An acidic protein surface poses a particular problem for a binder. Its carboxylates are already well solvated, so a partner has to replace the water it displaces while also fitting the nonpolar groups that lie among the charges. The site considered here, a mix of aspartates and glutamates with aliphatic and aromatic side chains, belongs to a contact-dependent growth inhibition system immunity protein from Saccharibacter floricola, or possibly to one domain of it. All structures and binding outcomes described here come from computation, not experiment.

Target sequence: MSKKFEEMKEFLDVYFCMDYDLFGENVDEIVKCYVYDAEENDIFRLSNELHTYLNDNSDDKNDILFNSIFDIHYCYKNYYINSGEFLRNVLGKLIFYRDQRLQEEVDAKKT

Starting binder, a 76-residue minibinder: MLLEFMSSEEKKELAEIIRAYIMMLEIILEAAKKEFKELIKKPNDPEVIRKAEEVKRFIRRLRILLYRLERELEEL

This is the structural model for those sequences.
């Protein structure tokens, strides 16, 4: 299914590449970098794909499937039990920073 | 999609153009990475910090373009 999870494929290839340290030292910093450069619709689509992938693949231990679909150079196993925990952390950070950015936009309009 | 109206020869010619463009963008990307690494050696200058952020954003957008061009090439 070459067209399934296209937003995730692009995100992981671009931000979790061999040079991921250009964007941050950890998932938190890398995701923050993405959110503050991305359009709202991009964040929404990526978040929906992550939610769908995690629901469809509830077995968090299936790293073989994850690595068969996605080309990722970041060694998430150094910090996370499996790809499911890594992706749940990514999704949590996406939501957190999207909400923070939206709040900042609201606050900026009050001035 | 224009692909459904293209001959095998036309697809081959387009693929060669896309490959050449990818090669050029990769050279630009490597130059931008080098510029970024030089800029971060001087962290105390606000103008240098601002330029470093501009270069980092440029690198991000170049990588997105390269990814999408590589996907287009795979479809040919």
């Amino acid at each position: 299914m070459s067209k399934k999870f296209e937003e995730m494929k692009e995100f992981l290839d671009v931000y979790f590449c061999m040079d991921y340290d250009l964007f941050g030292e950890n998932v938190d910093e890398i995701v923050k970098c993405y959110v503050y450069d991305a359009e709202e619709n991009d964040i929404f689509r990526l978040s929906n794909e992550l939610h769908t992938y995690l629901n469809d693949n509830s077995d968090d231990k299936n790293d073989i499937l994850f690595n068969s679909i996605f080309d990722i150079h970041y060694c998430y196993k150094n910090y996370y039990i499996n790809s499911g925990e890594f992706l749940r952390n990514v999704l949590g950070k996406l939501i957190f920073y999207r909400d923070q950015r939206l709040q900042e936009e609201v606050d900026a309009k009050k001035t | 999609m224009l692909l459904e109206f293209m001959s095998s020869e036309e697809k081959k010619e387009l693929a060669e153009i896309i490959r050449a463009y990818i090669m050029m963008l990769e050279i630009i990307l490597e130059a931008a990475k080098k510029e970024f690494k030089e800029l971060i050696k001087k962290p105390n200058d606000p103008e240098v910090i601002r330029k470093a952020e501009e270069v980092k954003r440029f690198i991000r957008r170049l990588r997105i373009l390269l990814y999408r061009l590589e996907r287009e090439l795979e479809e040919l």

The binder meets the target with two helices. From the first, Lys33 pairs with target Asp19, and Phe36 rests against target Leu22. On the second, Arg57, Arg60 and Arg61 gather around target Asp37, with Arg60 also lying against the target's Tyr15, Phe23 and Cys33. Binder Arg63 hydrogen bonds to the target backbone at Asp13 and Val14, and binder Ile64 touches that same valine. Further along, Tyr67 lies across the target's Lys9, Glu10 and Asp13, while Arg68 and Arg71 pair with target Glu10 and Glu6, respectively. Each step makes one or more substitutions in the parent, meaning the best design so far, and is judged against it.

The first step combines K56H, I59V and R61E, and the predicted effect is negative. In the parent, Lys56 and Ile59 of the second helix only graze target Leu22, while Arg61 forms a salt bridge with target Asp37. The variant cannot be placed reliably on the target, so its contacts are unknown. Putting a carboxylate where a cation faced Asp37 is a plausible cause, but the three substitutions cannot be separated. The starting design remains the parent.

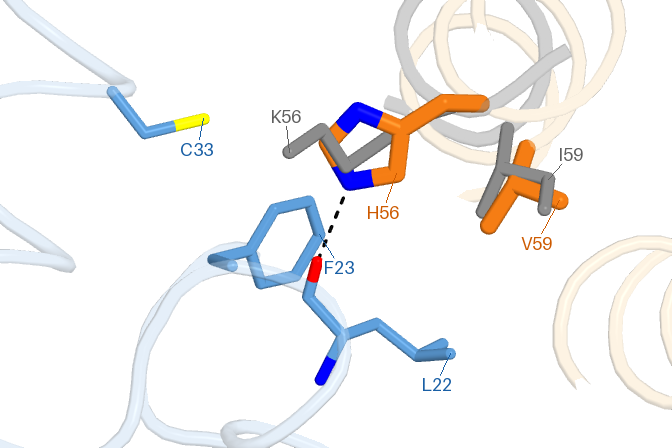
K56H and I59V near target Leu22, Phe23 and Cys33, with old side chains in gray, new ones in orange and target residues in blue. Each close-up shows one of several predicted models, with close polar atoms joined by dashes; a bond that most other predictions lack is treated as absent in the text.

K56R, made alone, is predicted to stabilize the complex. Where the lysine just brushed target Leu22, the arginine lies against target Phe23 and Cys33 and forms a salt bridge with target Asp37. It takes over from its neighbors in the binder, as Arg57 gives up its salt bridge to Asp37 and Arg60 leaves Phe23 and Cys33. The charge is unchanged, so the gain probably comes from the longer side chain and flat guanidinium group, which can cover a nonpolar patch and reach a carboxylate at once. Arg56 is carried forward.

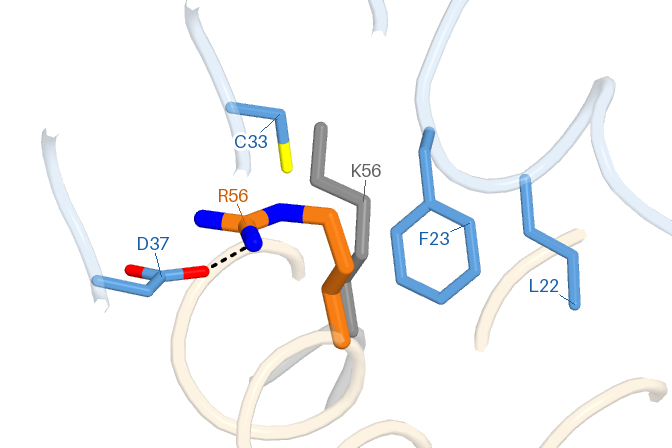
K56R with target Leu22, Phe23, Cys33 and Asp37.

With K37R, in the first helix, the modelled interface improves. Binder Lys37 has no persistent partner, whereas the arginine forms salt bridges with Asp19 and Asp21 in a target loop and leans against the adjacent Leu22. A guanidinium group spreads its hydrogen bond donors over a wider edge than an amine does, which likely suits these closely spaced carboxylates. The parent now holds both Arg37 and Arg56.

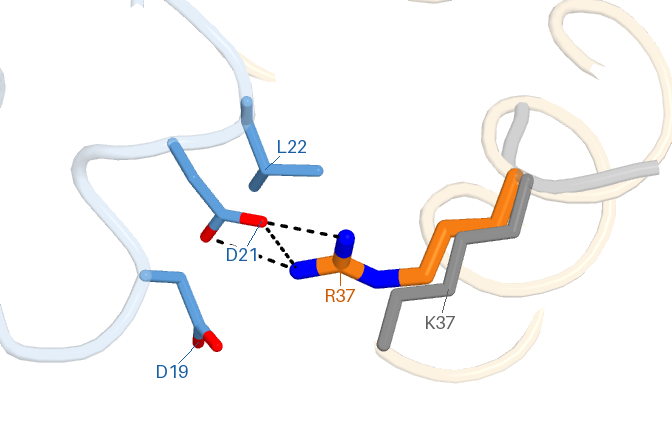
K37R with target Asp19, Asp21 and Leu22.

E75D, near the end of the second helix, is predicted to be neutral. The glutamate pairs with target Lys3, and the aspartate keeps that salt bridge despite being one methylene shorter. A flexible lysine can presumably accommodate either length. The substitution is not kept.

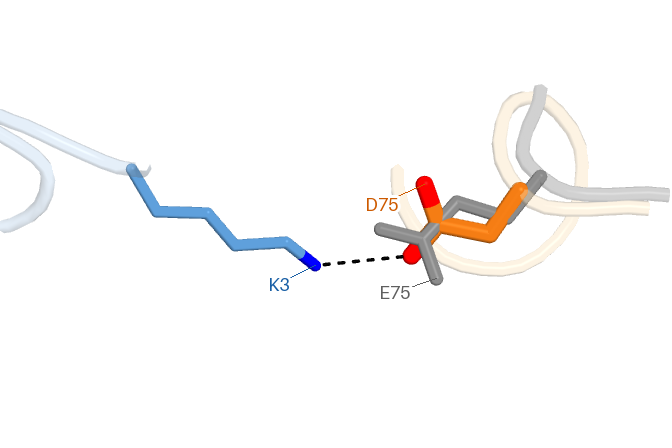
E75D with target Lys3.

K42Q leaves the predicted binding essentially unchanged. Position 42 lies in the binder's loop, and neither lysine nor glutamine makes lasting contact with the target from there. A positive charge this far from the interface appears to matter little, and the parent stays as it is.

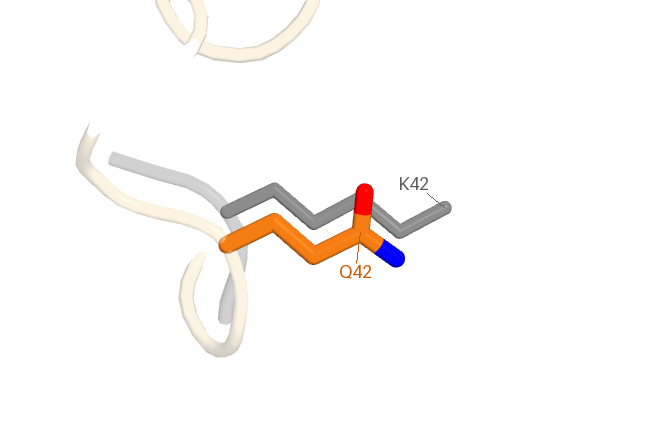
K42Q, with no target residue close enough to be drawn.

F36A is predicted to destabilize the complex severely. The phenyl ring in the first helix sits against target Leu22, which the methyl group of alanine hardly reaches. Since this is the only substitution, the result points to position 36 as a key nonpolar contact, although the ring may also help support the binder's own helices. Phe36 is retained.

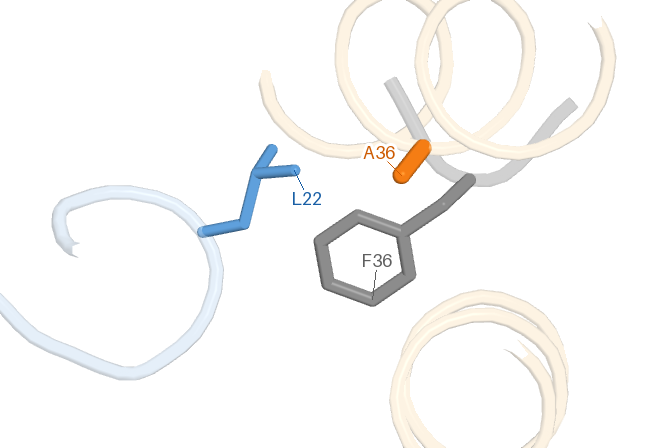
F36A with target Leu22.

The predicted effect of F36L is negative, though less so than that of alanine. Leucine still contacts target Leu22, but the surrounding interface shifts. Binder Arg56 trades its salt bridge with target Asp37 for a hydrogen bond to the Leu22 backbone, and binder Arg60 loses a hydrogen bond that it makes to target Tyr15 in the parent. The order of phenylalanine, then leucine, then alanine suggests that bulk and shape matter here, perhaps by setting how the second helix sits on the target. The parent keeps its ring.

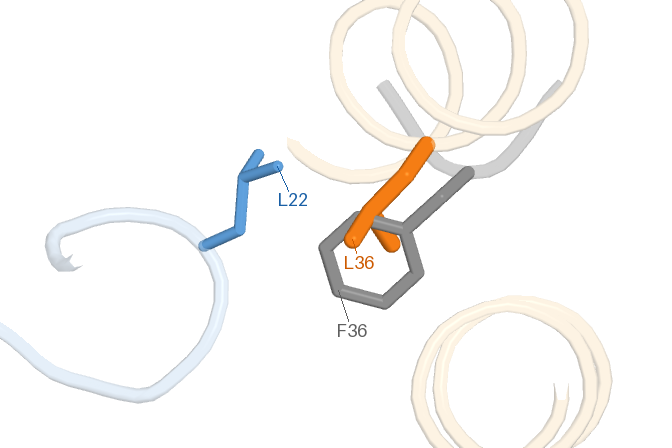
F36L with target Leu22.

R37F, R63H and E75D together are predicted to be strongly deleterious. Phe37 makes none of the arginine's contacts with target Asp19, Asp21 and Leu22. In the parent, Arg63 binds the target backbone at Asp13 and Val14, pairs with the Asp13 side chain and touches Cys17. His63 loses these interactions, although it stays against target Val14 and hydrogen bonds to target Asp19. Elsewhere, binder Lys33 leaves target Leu22, Arg56 leaves target Cys33, and Arg60 regains target Phe23. Asp75 still pairs with target Lys3 and was neutral alone, so the two lost arginines are the likely cause, in unknown proportion. None of the three is kept.

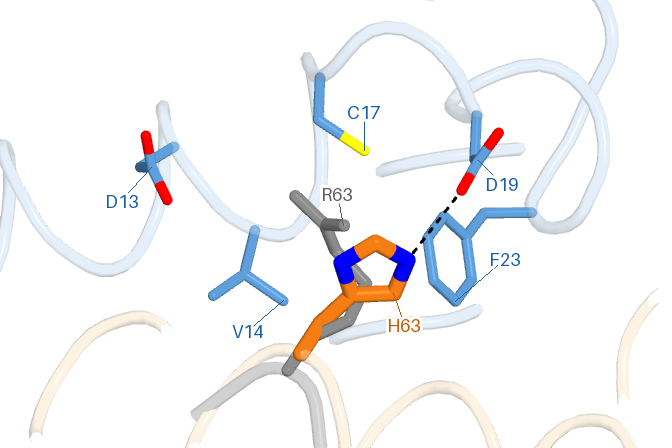
R63H with target Asp13, Val14, Cys17, Asp19 and Phe23.

For E75A, the modelled interface is about as good as the parent's. Alanine gives up the salt bridge to target Lys3 and finds no other partner. An exposed ion pair at the rim probably gains little over leaving both charges in water, which would also fit the indifference to aspartate. Glu75 stays in the parent.

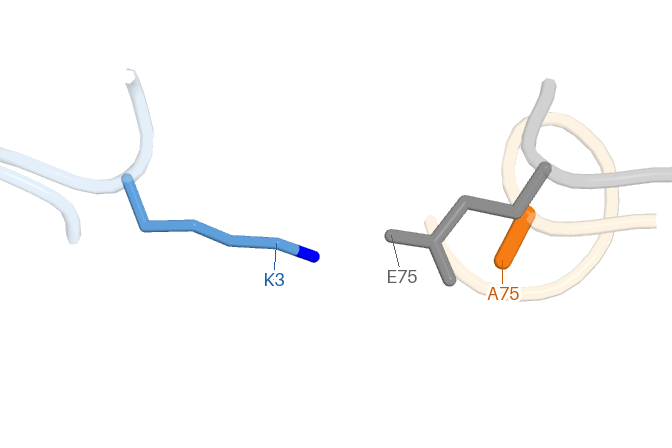
E75A with target Lys3.

The next step brings I40T, F58Y and Y67F, and is predicted to be beneficial. Position 40 in the first helix and position 58 in the second have no sustained contact with the target before or after. Phe67 covers the target's Lys9, Glu10 and Asp13 just as the tyrosine did, so the hydroxyl seems dispensable. The contacts do not explain the gain, and no single substitution can be credited. All three enter the parent.

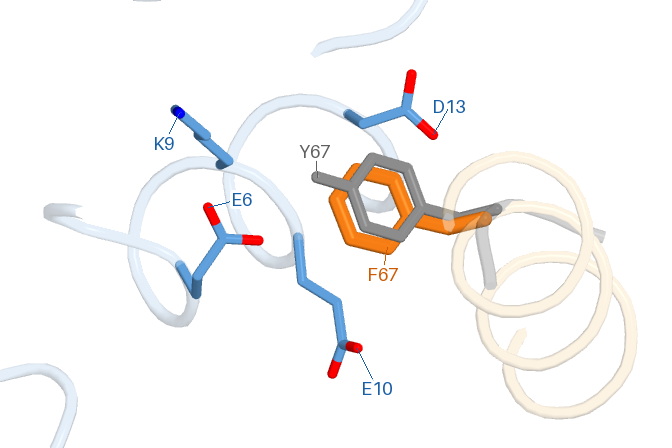
Y67F with target Glu6, Lys9, Glu10 and Asp13.

With I64L, R71V and E75Q, the modelled interface deteriorates sharply. Leu64 keeps the isoleucine's contact with target Val14 and extends to target Glu10. Val71 loses the salt bridge to target Glu6, and Gln75 exchanges the one to target Lys3 for a glancing contact with target Met1. The Lys3 pair was dispensable by itself, so the cost may lie in the altered branching at 64, in valine at 71, a residue poorly suited to helices, or in releasing both ion pairs together. The parent is unchanged.

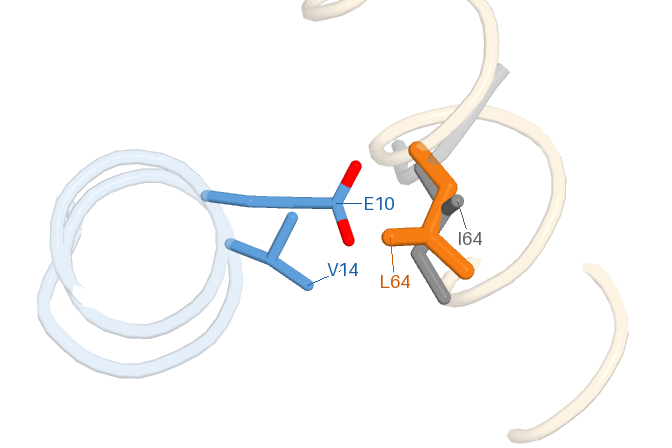
I64L with target Glu10 and Val14.

R71S on its own has a neutral predicted effect. Serine does not engage the target, so the salt bridge to target Glu6 disappears at no evident cost. Loss of that pair alone is therefore unlikely to account for the previous step, which makes position 64 a stronger suspect without isolating it. Arg71 remains.

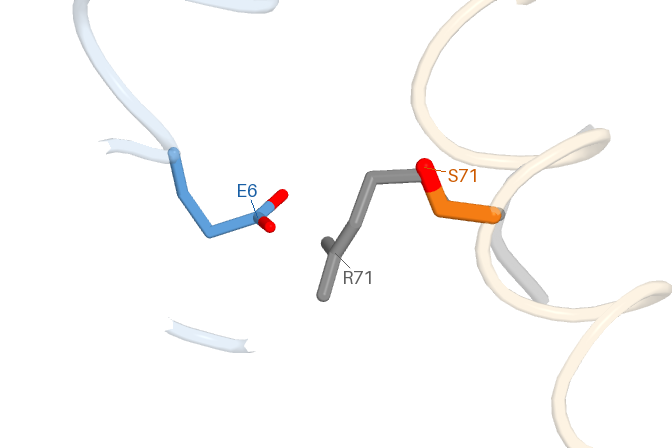
R71S with target Glu6.

The combination of K33I, R57H and I64Y is predicted to destabilize the complex greatly. Ile33 keeps the lysine's contact with target Leu22 but cannot pair with target Asp19. His57 remains against target Asp37 and adds a hydrogen bond to it, while Tyr64 spreads from target Val14 onto Glu10 and Tyr15. Meanwhile, binder Arg56 loses its salt bridge to Asp37 and Arg60 its hydrogen bond to Tyr15. The larger ring may crowd these arginines out of position, though the lost charges could matter as much. The substitutions are discarded.

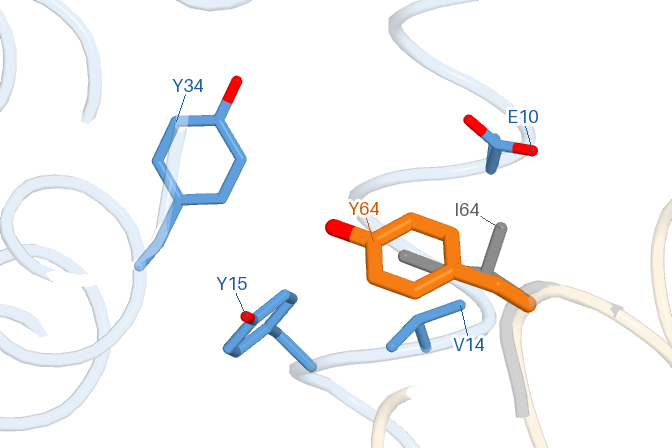
I64Y with target Glu10, Val14, Tyr15 and Tyr34.

K33Q, R57I and R71K have a large negative predicted effect. Gln33 only skims target Asp19 and Leu22, with no salt bridge, and Ile57 is almost out of reach of target Asp37. Binder Arg63 also loses its ion pair with target Asp13. Lys71 preserves the pairing with target Glu6 at a position that tolerates even serine, so the changes at 33 and 57 are the more probable cause. Both remove a cation beside an aspartate. The parent stands.

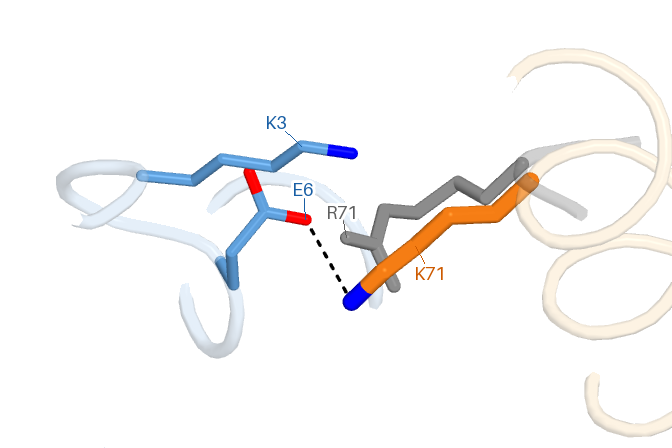
R71K with target Lys3 and Glu6.

K33Y, R56V and R63Y are predicted to be highly deleterious as a set. They replace the binder's partners for target Asp19, Asp37 and Asp13, respectively, with uncharged residues, and no dependable binding geometry emerges. Valine is presumably too short to span target Phe23 and Asp37, and tyrosine lacks the array of donors that Arg63 offers the target backbone, but individual contributions cannot be read. Nothing is carried forward.

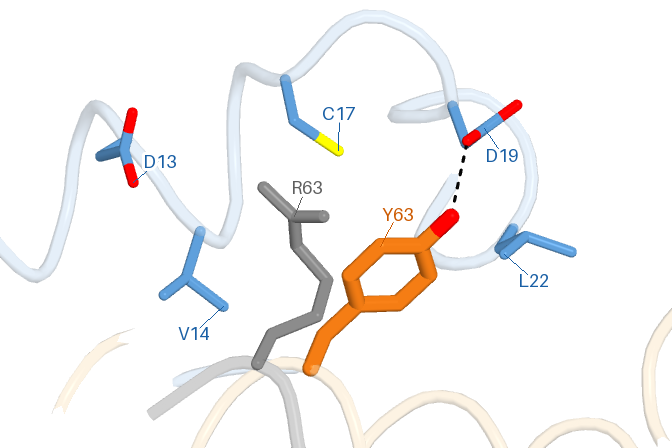
R63Y with target Asp13, Val14, Cys17, Asp19 and Leu22.

Under R37E, R57M and R63Q, the modelled interface deteriorates badly. The parent's arginines here face the target's Asp19 and Asp21, its Asp37, and its Asp13, and the variant has no trustworthy placement from which to read new contacts. Glu37 would be expected to repel the loop aspartates, while methionine and glutamine keep some of arginine's length without its charge. Any or all of these may contribute, and the parent is retained.

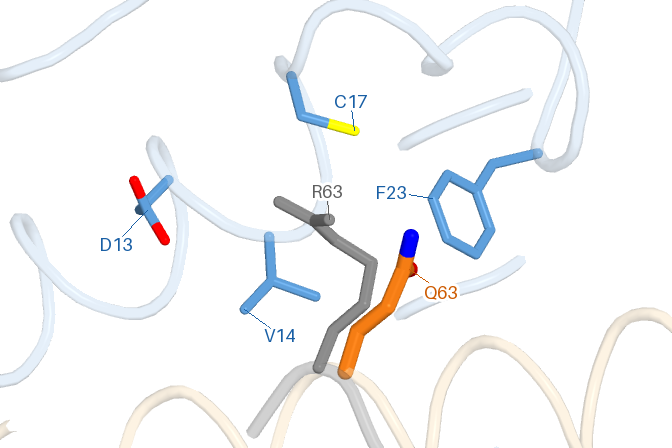
R63Q with target Asp13, Val14, Cys17 and Phe23.

The best design overall carries K37R, I40T, K56R, F58Y and Y67F. It is predicted to bind far better than the starting design, and its interface is modelled with confidence.

Final binder: MLLEFMSSEEKKELAEIIRAYIMMLEIILEAAKKEFRELTKKPNDPEVIRKAEEVRRYIRRLRILLFRLERELEEL

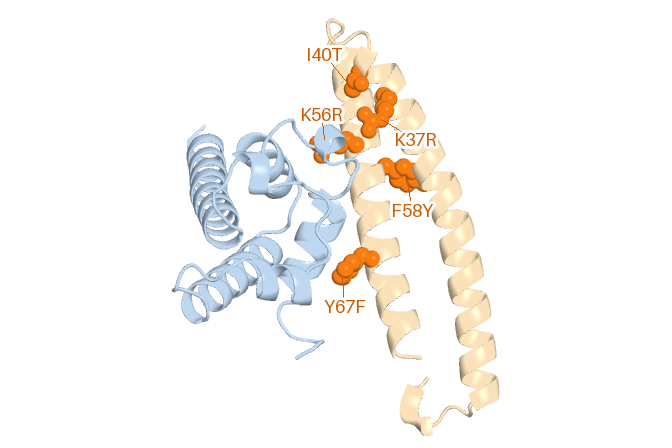
The final complex, with the target in pale blue, the binder in pale orange and the side chains that differ from the start as orange spheres.

For this target, the predictions favor long cationic side chains that meet a carboxylate while lying against nonpolar surface, together with a well-fitted aromatic contact. The clearest evidence is for arginine at binder position 37, facing target Asp19, Asp21 and Leu22, arginine at 56, spanning target Phe23, Cys33 and Asp37, and phenylalanine at 36, against target Leu22. Combined substitutions give less direct support for keeping Lys33 by target Asp19, Arg57 by target Asp37, Arg63 at target Asp13 and Val14, and Ile64 on that valine. Binder Arg60, against target Tyr15, and Arg68, paired with target Glu10, belong to the final interface but are never varied. Position 67 accommodates an aromatic ring without a hydroxyl, while the loop charge at 42 and the rim salt bridges at 71 and 75 appear individually optional. The predictions argue against shrinking Phe36, stripping several central cations at once, or placing acidic residues opposite the target's aspartates.